The starting design is a nanobody of 118 residues set against its target, an archaeal VapC family toxin from a type II toxin-antitoxin system.

Target sequence: MTCFIDTSMFVAAYNKKDKYHSDANKILSDAFEGEYGTIYTSDYILNETITLILKRMKNVKIAKQLGNAILSSPRINLVVIDTRIVLNAYTTFIKKSYLFDSFTDYTSYEMTKEYNIEHLLSYDSDFDKVDVNRVY

Starting nanobody: QVQLQESGGGLVQAGGSLRLSCAASGSAFGIYVVGWYRQAPGKEREFVAAISGDGDTEYADSVKGRFTISRDNAKNTVYLQMNSLKPEDTAVYYCAVGLALGGDMAYWGQGTQVTVSS

The two are predicted to dock like this:
Amino acid sequence: MTCFIDTSMFVAAYNKKDKYHSDANKILSDAFEGEYGTIYTSDYILNETITLILKRMKNVKIAKQLGNAILSSPRINLVVIDTRIVLNAYTTFIKKSYLFDSFTDYTSYEMTKEYNIEHLLSYDSDFDKVDVNRVY
Amino acid sequence: QVQLQESGGGLVQAGGSLRLSCAASGSAFGIYVVGWYRQAPGKEREFVAAISGDGDTEYADSVKGRFTISRDNAKNTVYLQMNSLKPEDTAVYYCAVGLALGGDMAYWGQGTQVTVSS
């Protein structure tokens, strides 16, 4: 089993004011305990998540807690997006620019294919347009 | 699932001290925020103290200066040192874990009784 965690799930779990906070906190905690198998995320997700928390929530403490979870947990495989994934994501964007609202989402989609991700832990319903198994 | 086991509760005279322990199962302990909550008979459960994986702490106003939370990640254990105990501190104390300081908790222990006599 494999899963990928995106920005929406991380932010919901770490922001108590998020309407999905309780559900996300449980889903993500269960993921850390192995419920969804091997956990993947990416440096693009890390970048997007930290930046969003700093700009939208203005909460350095939560940004540090989340950064620690992503960078220091032996449970999370943090993948550095390489040139091959970038080029594949860009090709998908050019061909199907209607799918997602961010380039990060295109890279996450390419990662779901590259790593045969069985569970995408995400509140982003744009992924329902593609063949992924979204957990929310 | 994280299993949490509290210990260290008991009966103590006012002004005394107790140290509660919370031992956690699971390999992801270092990322969790660990919190202590308490519930007196007929009252709602209330926040006492919490500590994040990297050592940030929060305390309820009613316990600041008297209680100290600490953690030993090598032992998957969190401690609550309770000094200058008052009868108002009498409650069942629960250990819990979640992801964000100030956020909801995902896993709860079964609780340990603390009774402070006058």

Residues are numbered sequentially along each chain, not by an antibody scheme. Every structure and outcome here comes from computation, with no assay behind it.

The binder sits on a mostly helical surface. In its CDR3, L99 packs against target Y14, L28 and F32, while D104 hydrogen-bonds to target H21, S22 and N25. In CDR1, I31 rests on target F32 and A69, and Y32 meets target S29 and E33. S52 of CDR2 lies against target Q65. This design is the first lead.

## Round 1: D104Q

Versus the starting design, the D104Q variant is probably a much weaker binder. Binder D104, in CDR3, bonds to target H21 and N25 through its backbone and to S22 through its side chain. With glutamine, no reliable pose emerges. The longer, neutral amide may be unable to replace a short carboxylate at this helix.

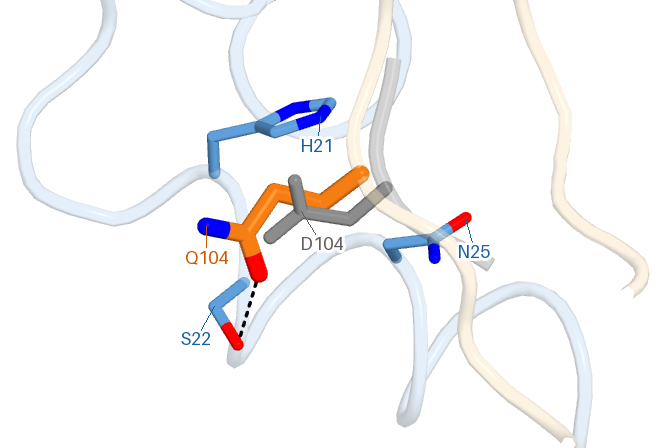
D104Q beside target H21, S22 and N25, with the old side chain gray, the new one orange and target residues blue. These views use one predicted model apiece and draw its polar contacts as dashes; a bond that most other predictions lack is treated as absent in the text.

## Round 2: I31E

I31E is expected to weaken binding. Binder I31 packs on the nonpolar target residues F32 and A69, whereas the glutamate variant cannot be placed with confidence. Burying a charge on that patch is a likely cost.

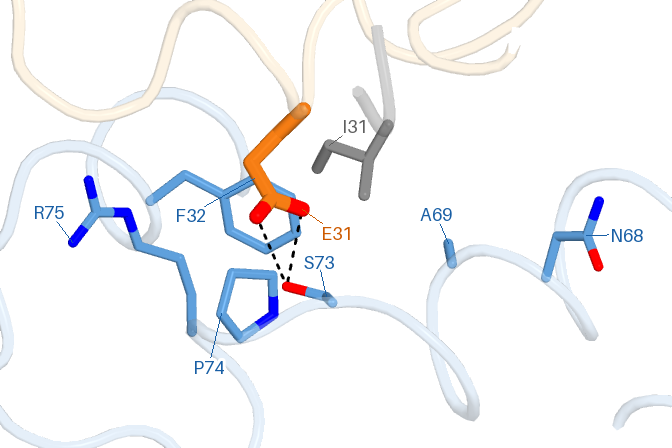
I31E near target F32, A69 and S73.

## Round 3: Y32T+G98S+Y107L

Set against the current lead, Y32T+G98S+Y107L is predicted to bind far more weakly. The binder's Y32 and Y107 pack and hydrogen-bond along target S29, D30 and E33, while its G98 only grazes target N25. The variant has no dependable pose. Losing both rings could explain this, but the edits cannot be judged separately.

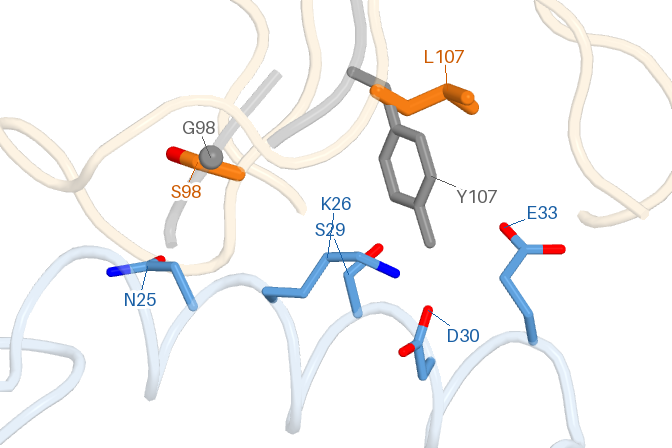
Y107L and G98S along target N25, S29, D30 and E33.

## Round 4: Y32F

The Y32F variant is probably a stronger binder than the current lead. Removing the hydroxyl ends hydrogen bonds to target E33 and the backbone of target S29, but the ring now packs on both residues. Binder A28 gains a backbone bond to target E33, while binder Y107 loses its packing there. The ring thus seems more useful than the hydroxyl, whose removal may free the glutamate to engage the CDR1 backbone. Y32F is carried forward.

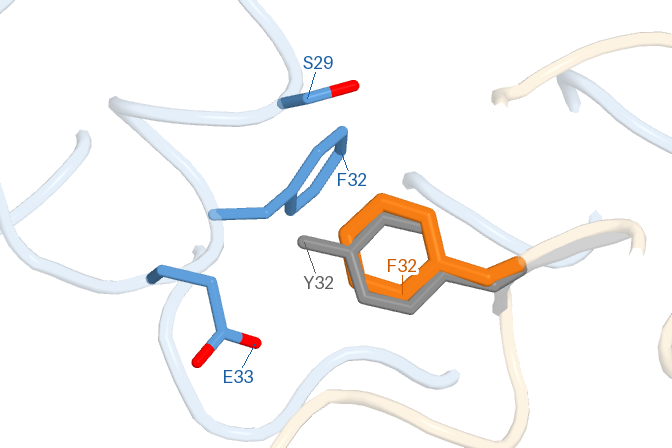
Y32F beside target S29, F32 and E33.

## Round 5: G26Q+A28I+D104K

G26Q+A28I+D104K is expected to weaken binding greatly. In the current lead, G26 skims target E33, and A28 packs on target F32 and bonds to target E33. The variant enlarges both, reverses the charge at binder 104 and yields no trustworthy pose. Round 1 makes the loss of D104 a suspect, though crowding in CDR1 may contribute.

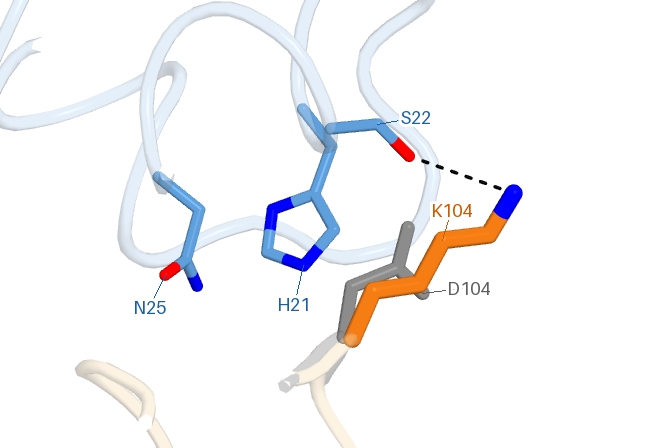
D104K beside target H21, S22 and N25.

## Round 6: F32S

Compared with the current lead, the F32S variant is predicted to bind more weakly. Serine makes no lasting contact where the binder's ring covered target S29 and E33. Binder S27 gains a bond to the backbone of target F32, and binder D104 a salt bridge to target K16, but these apparently cannot replace the packing.

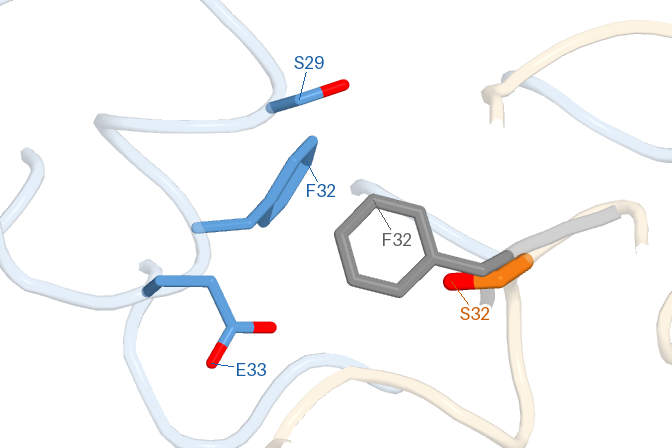
Binder F32S facing target S29, F32 and E33.

## Round 7: I31V

Versus the current lead, the I31V variant is probably the weaker binder. Valine, one carbon smaller, keeps target F32 but loses A69. Binder S52 also leaves target Q65, while binder D54 gains a hydrogen bond to target N68. In this setting, the shorter side chain seems to fill the patch less well.

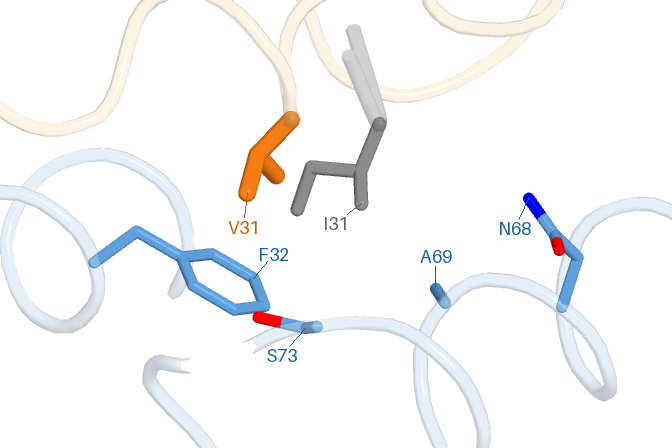
I31V among target F32, N68, A69 and S73.

## Round 8: G30S+F32Y+D56T

G30S+F32Y+D56T is expected to weaken binding. Binder 30 hardly reaches target N68 with either side chain, and binder 56 loses a faint contact with target K61. Tyrosine restores its hydrogen bonds, and binder Y107 returns to target E33, but binder A28 loses its hold on target F32 and E33. This looks like round 4 in reverse, although the other edits may share the cost.

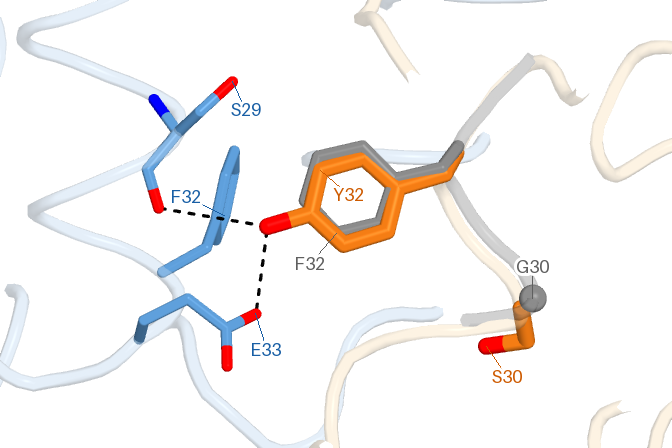
F32Y and G30S, shown with target S29, F32 and E33.

## Round 9: I31D+A100L+D104L

Against the current lead, I31D+A100L+D104L is predicted to bind much more weakly, and no convincing pose is found. It brings a charge to the nonpolar patch of target F32 and A69, adds bulk where binder A100 meets target Y14, and removes the side chain that bonds to target S22. Any of these could be responsible.

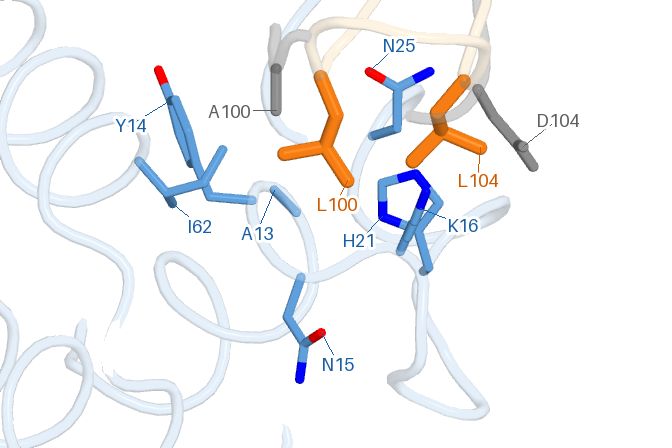
D104L and A100L, laid onto the earlier design's pose, near target Y14, H21 and N25.

## Round 10: S27W+S52L+D104G

The S27W+S52L+D104G variant is probably far weaker than the current lead. Binder S27 hydrogen-bonds to target R75, and binder S52 fits against target Q65. Both become bulky and hydrophobic while D104 loses its side chain, and the model finds no settled pose. Crowding and lost polar bonds are both plausible causes.

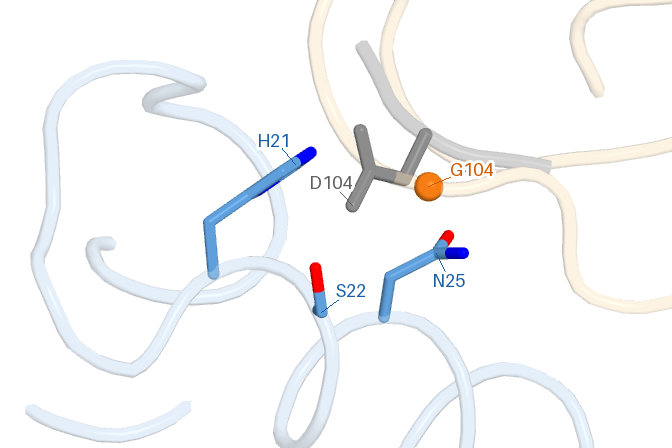
D104G, laid onto the earlier design's pose, beside target H21, S22 and N25.

## Round 11: F32R

F32R is expected to weaken binding. Arginine forms a salt bridge with target E33, and binder S27 bonds to the backbone of target F32. However, the ring's packing disappears, as does the backbone bond from binder A28 to target E33. An exposed charge pair seems a poor exchange for them.

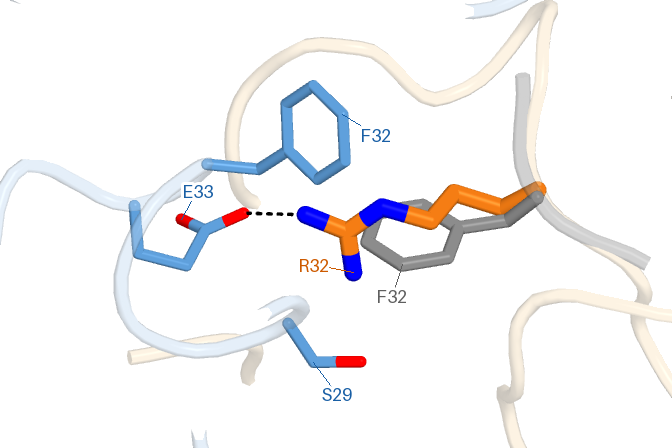
Binder F32R facing target S29, F32 and E33.

## Round 12: S52A

Compared with the current lead, the S52A variant is predicted to bind less tightly. Alanine loses the serine's contact with target Q65, although binder D56 gains a salt bridge to target K61. The small hydroxyl may help seat CDR2 against the glutamine.

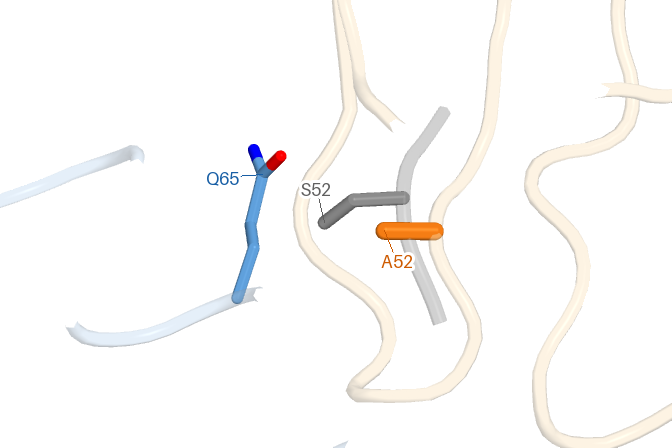
S52A beside target Q65.

## Round 13: S52Y+L99W+D104T

Versus the current lead, S52Y+L99W+D104T is probably a much weaker binder. Large rings replace binder S52, at target Q65, and binder L99, nestled among target Y14, L28 and F32. No credible pose remains. Tryptophan may overfill that hollow, but the simultaneous loss of D104 prevents a firm conclusion.

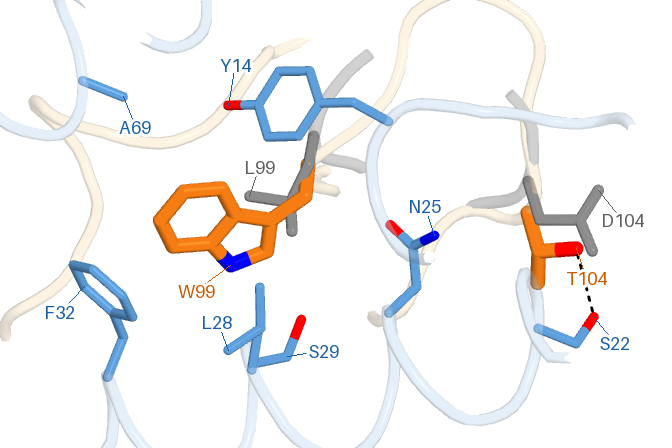
L99W and D104T among target Y14, S22, N25, L28 and F32.

## Round 14: A28T+D56I+A106S

A28T+D56I+A106S is expected to leave binding about as it is. Binder T28 keeps the backbone bond to target E33 and adds a side-chain bond, but stops packing on target F32. In CDR3, S106 trades packing on target K26 for hydrogen bonds to target N25 and S29. Binder I56 loses the faint contact with target K61. Gains and losses may cancel, and the current lead stays.

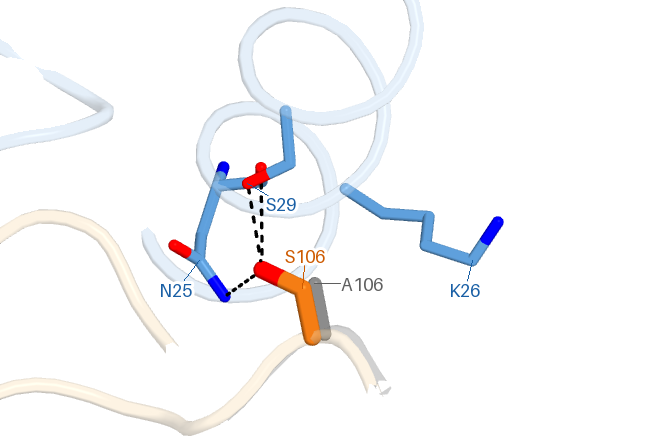
A106S beside target N25, K26 and S29.

## Round 15: A28S+I31V+A106S

Set against the current lead, A28S+I31V+A106S is predicted to bind more tightly. Binder S28 retains alanine's contacts with target F32 and E33 and adds a hydrogen bond to the backbone of that F32. Binder S106 again bonds to target N25 and S29. Unlike in round 7, binder V31 reaches both target F32 and A69, so its fit seems to depend on its neighbors. No edit can take sole credit, and all three are carried forward.

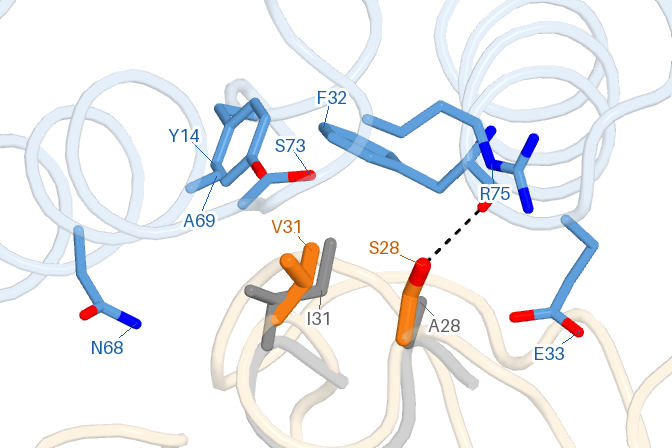
I31V and A28S near target F32, E33 and A69.

## Round 16: F32S

On this new background, the F32S variant is probably far weaker than the current lead. Serine again makes no steady contact. Binder V31 also loses target F32, binder D56 loses target K61, and the backbone of binder L99 loses target N25. Although binder D104 gains a salt bridge to target K16, the spread of losses suggests that the ring steadies the wider interface.

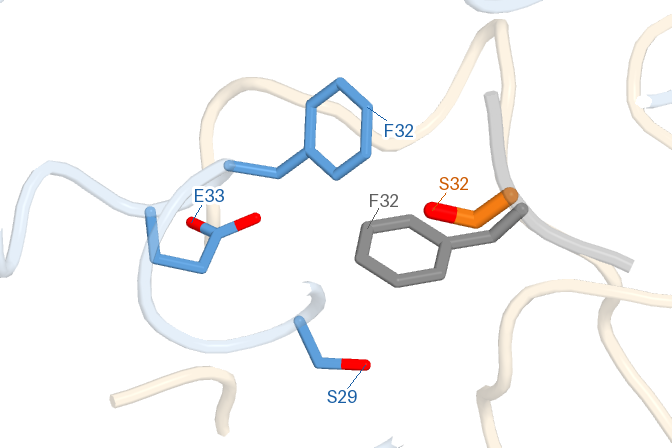
Binder F32S beside target S29, F32 and E33.

## Round 17: G26S

G26S is expected to improve binding. Binder G26 only brushes target E33, whereas serine hydrogen-bonds to it. Binder D56 stops packing on target K61, evidently an affordable loss. A small hydroxyl seems well suited to reaching the carboxylate without crowding CDR1. G26S is kept.

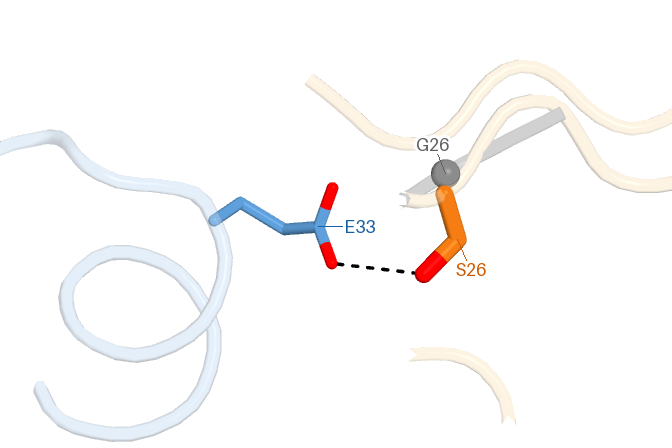
G26S beside target E33.

## What the target wants

The best design carries G26S+A28S+I31V+Y32F+A106S. It is predicted to bind far better than the start, with moderate confidence in the modelled interface.

Final nanobody: QVQLQESGGGLVQAGGSLRLSCAASSSSFGVFVVGWYRQAPGKEREFVAAISGDGDTEYADSVKGRFTISRDNAKNTVYLQMNSLKPEDTAVYYCAVGLALGGDMSYWGQGTQVTVSS

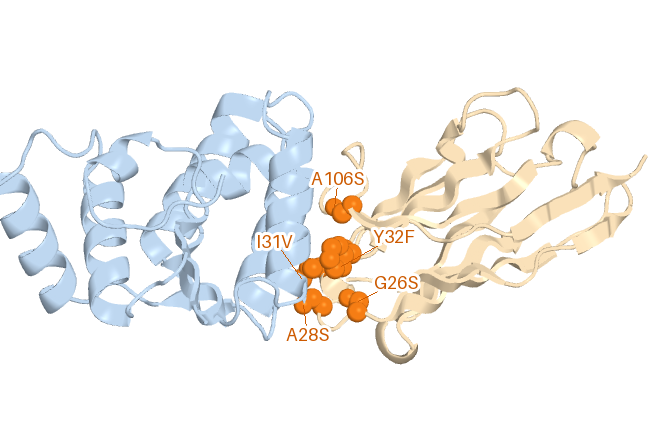
The final complex, with the target pale blue, the binder pale orange and side chains that differ from the start as orange spheres.

The predictions favor a nonpolar center bordered by small polar side chains. Binder L99 fills the space among target Y14, L28 and F32, though it is never tested alone. Binder 31 suits a branched hydrophobic residue against target F32 and A69, with valine succeeding only alongside other edits. Binder 32 does best with phenylalanine across target S29 and E33.

Around this center, the predictions favor serine at binder 26 for target E33 and at binder 52 for target Q65. Serines at binder 28 and 106 add hydrogen bonds, but are supported only as part of a combination. Aspartate is best kept at binder 104, against target H21, S22 and N25: every variant without it fares far worse, although only glutamine is tested alone.

The changes to avoid are an acidic residue at binder 31, loss of the ring at binder 32 and, more tentatively, extra bulk at small interface positions. A new salt bridge at the rim is not predicted to make up for lost packing.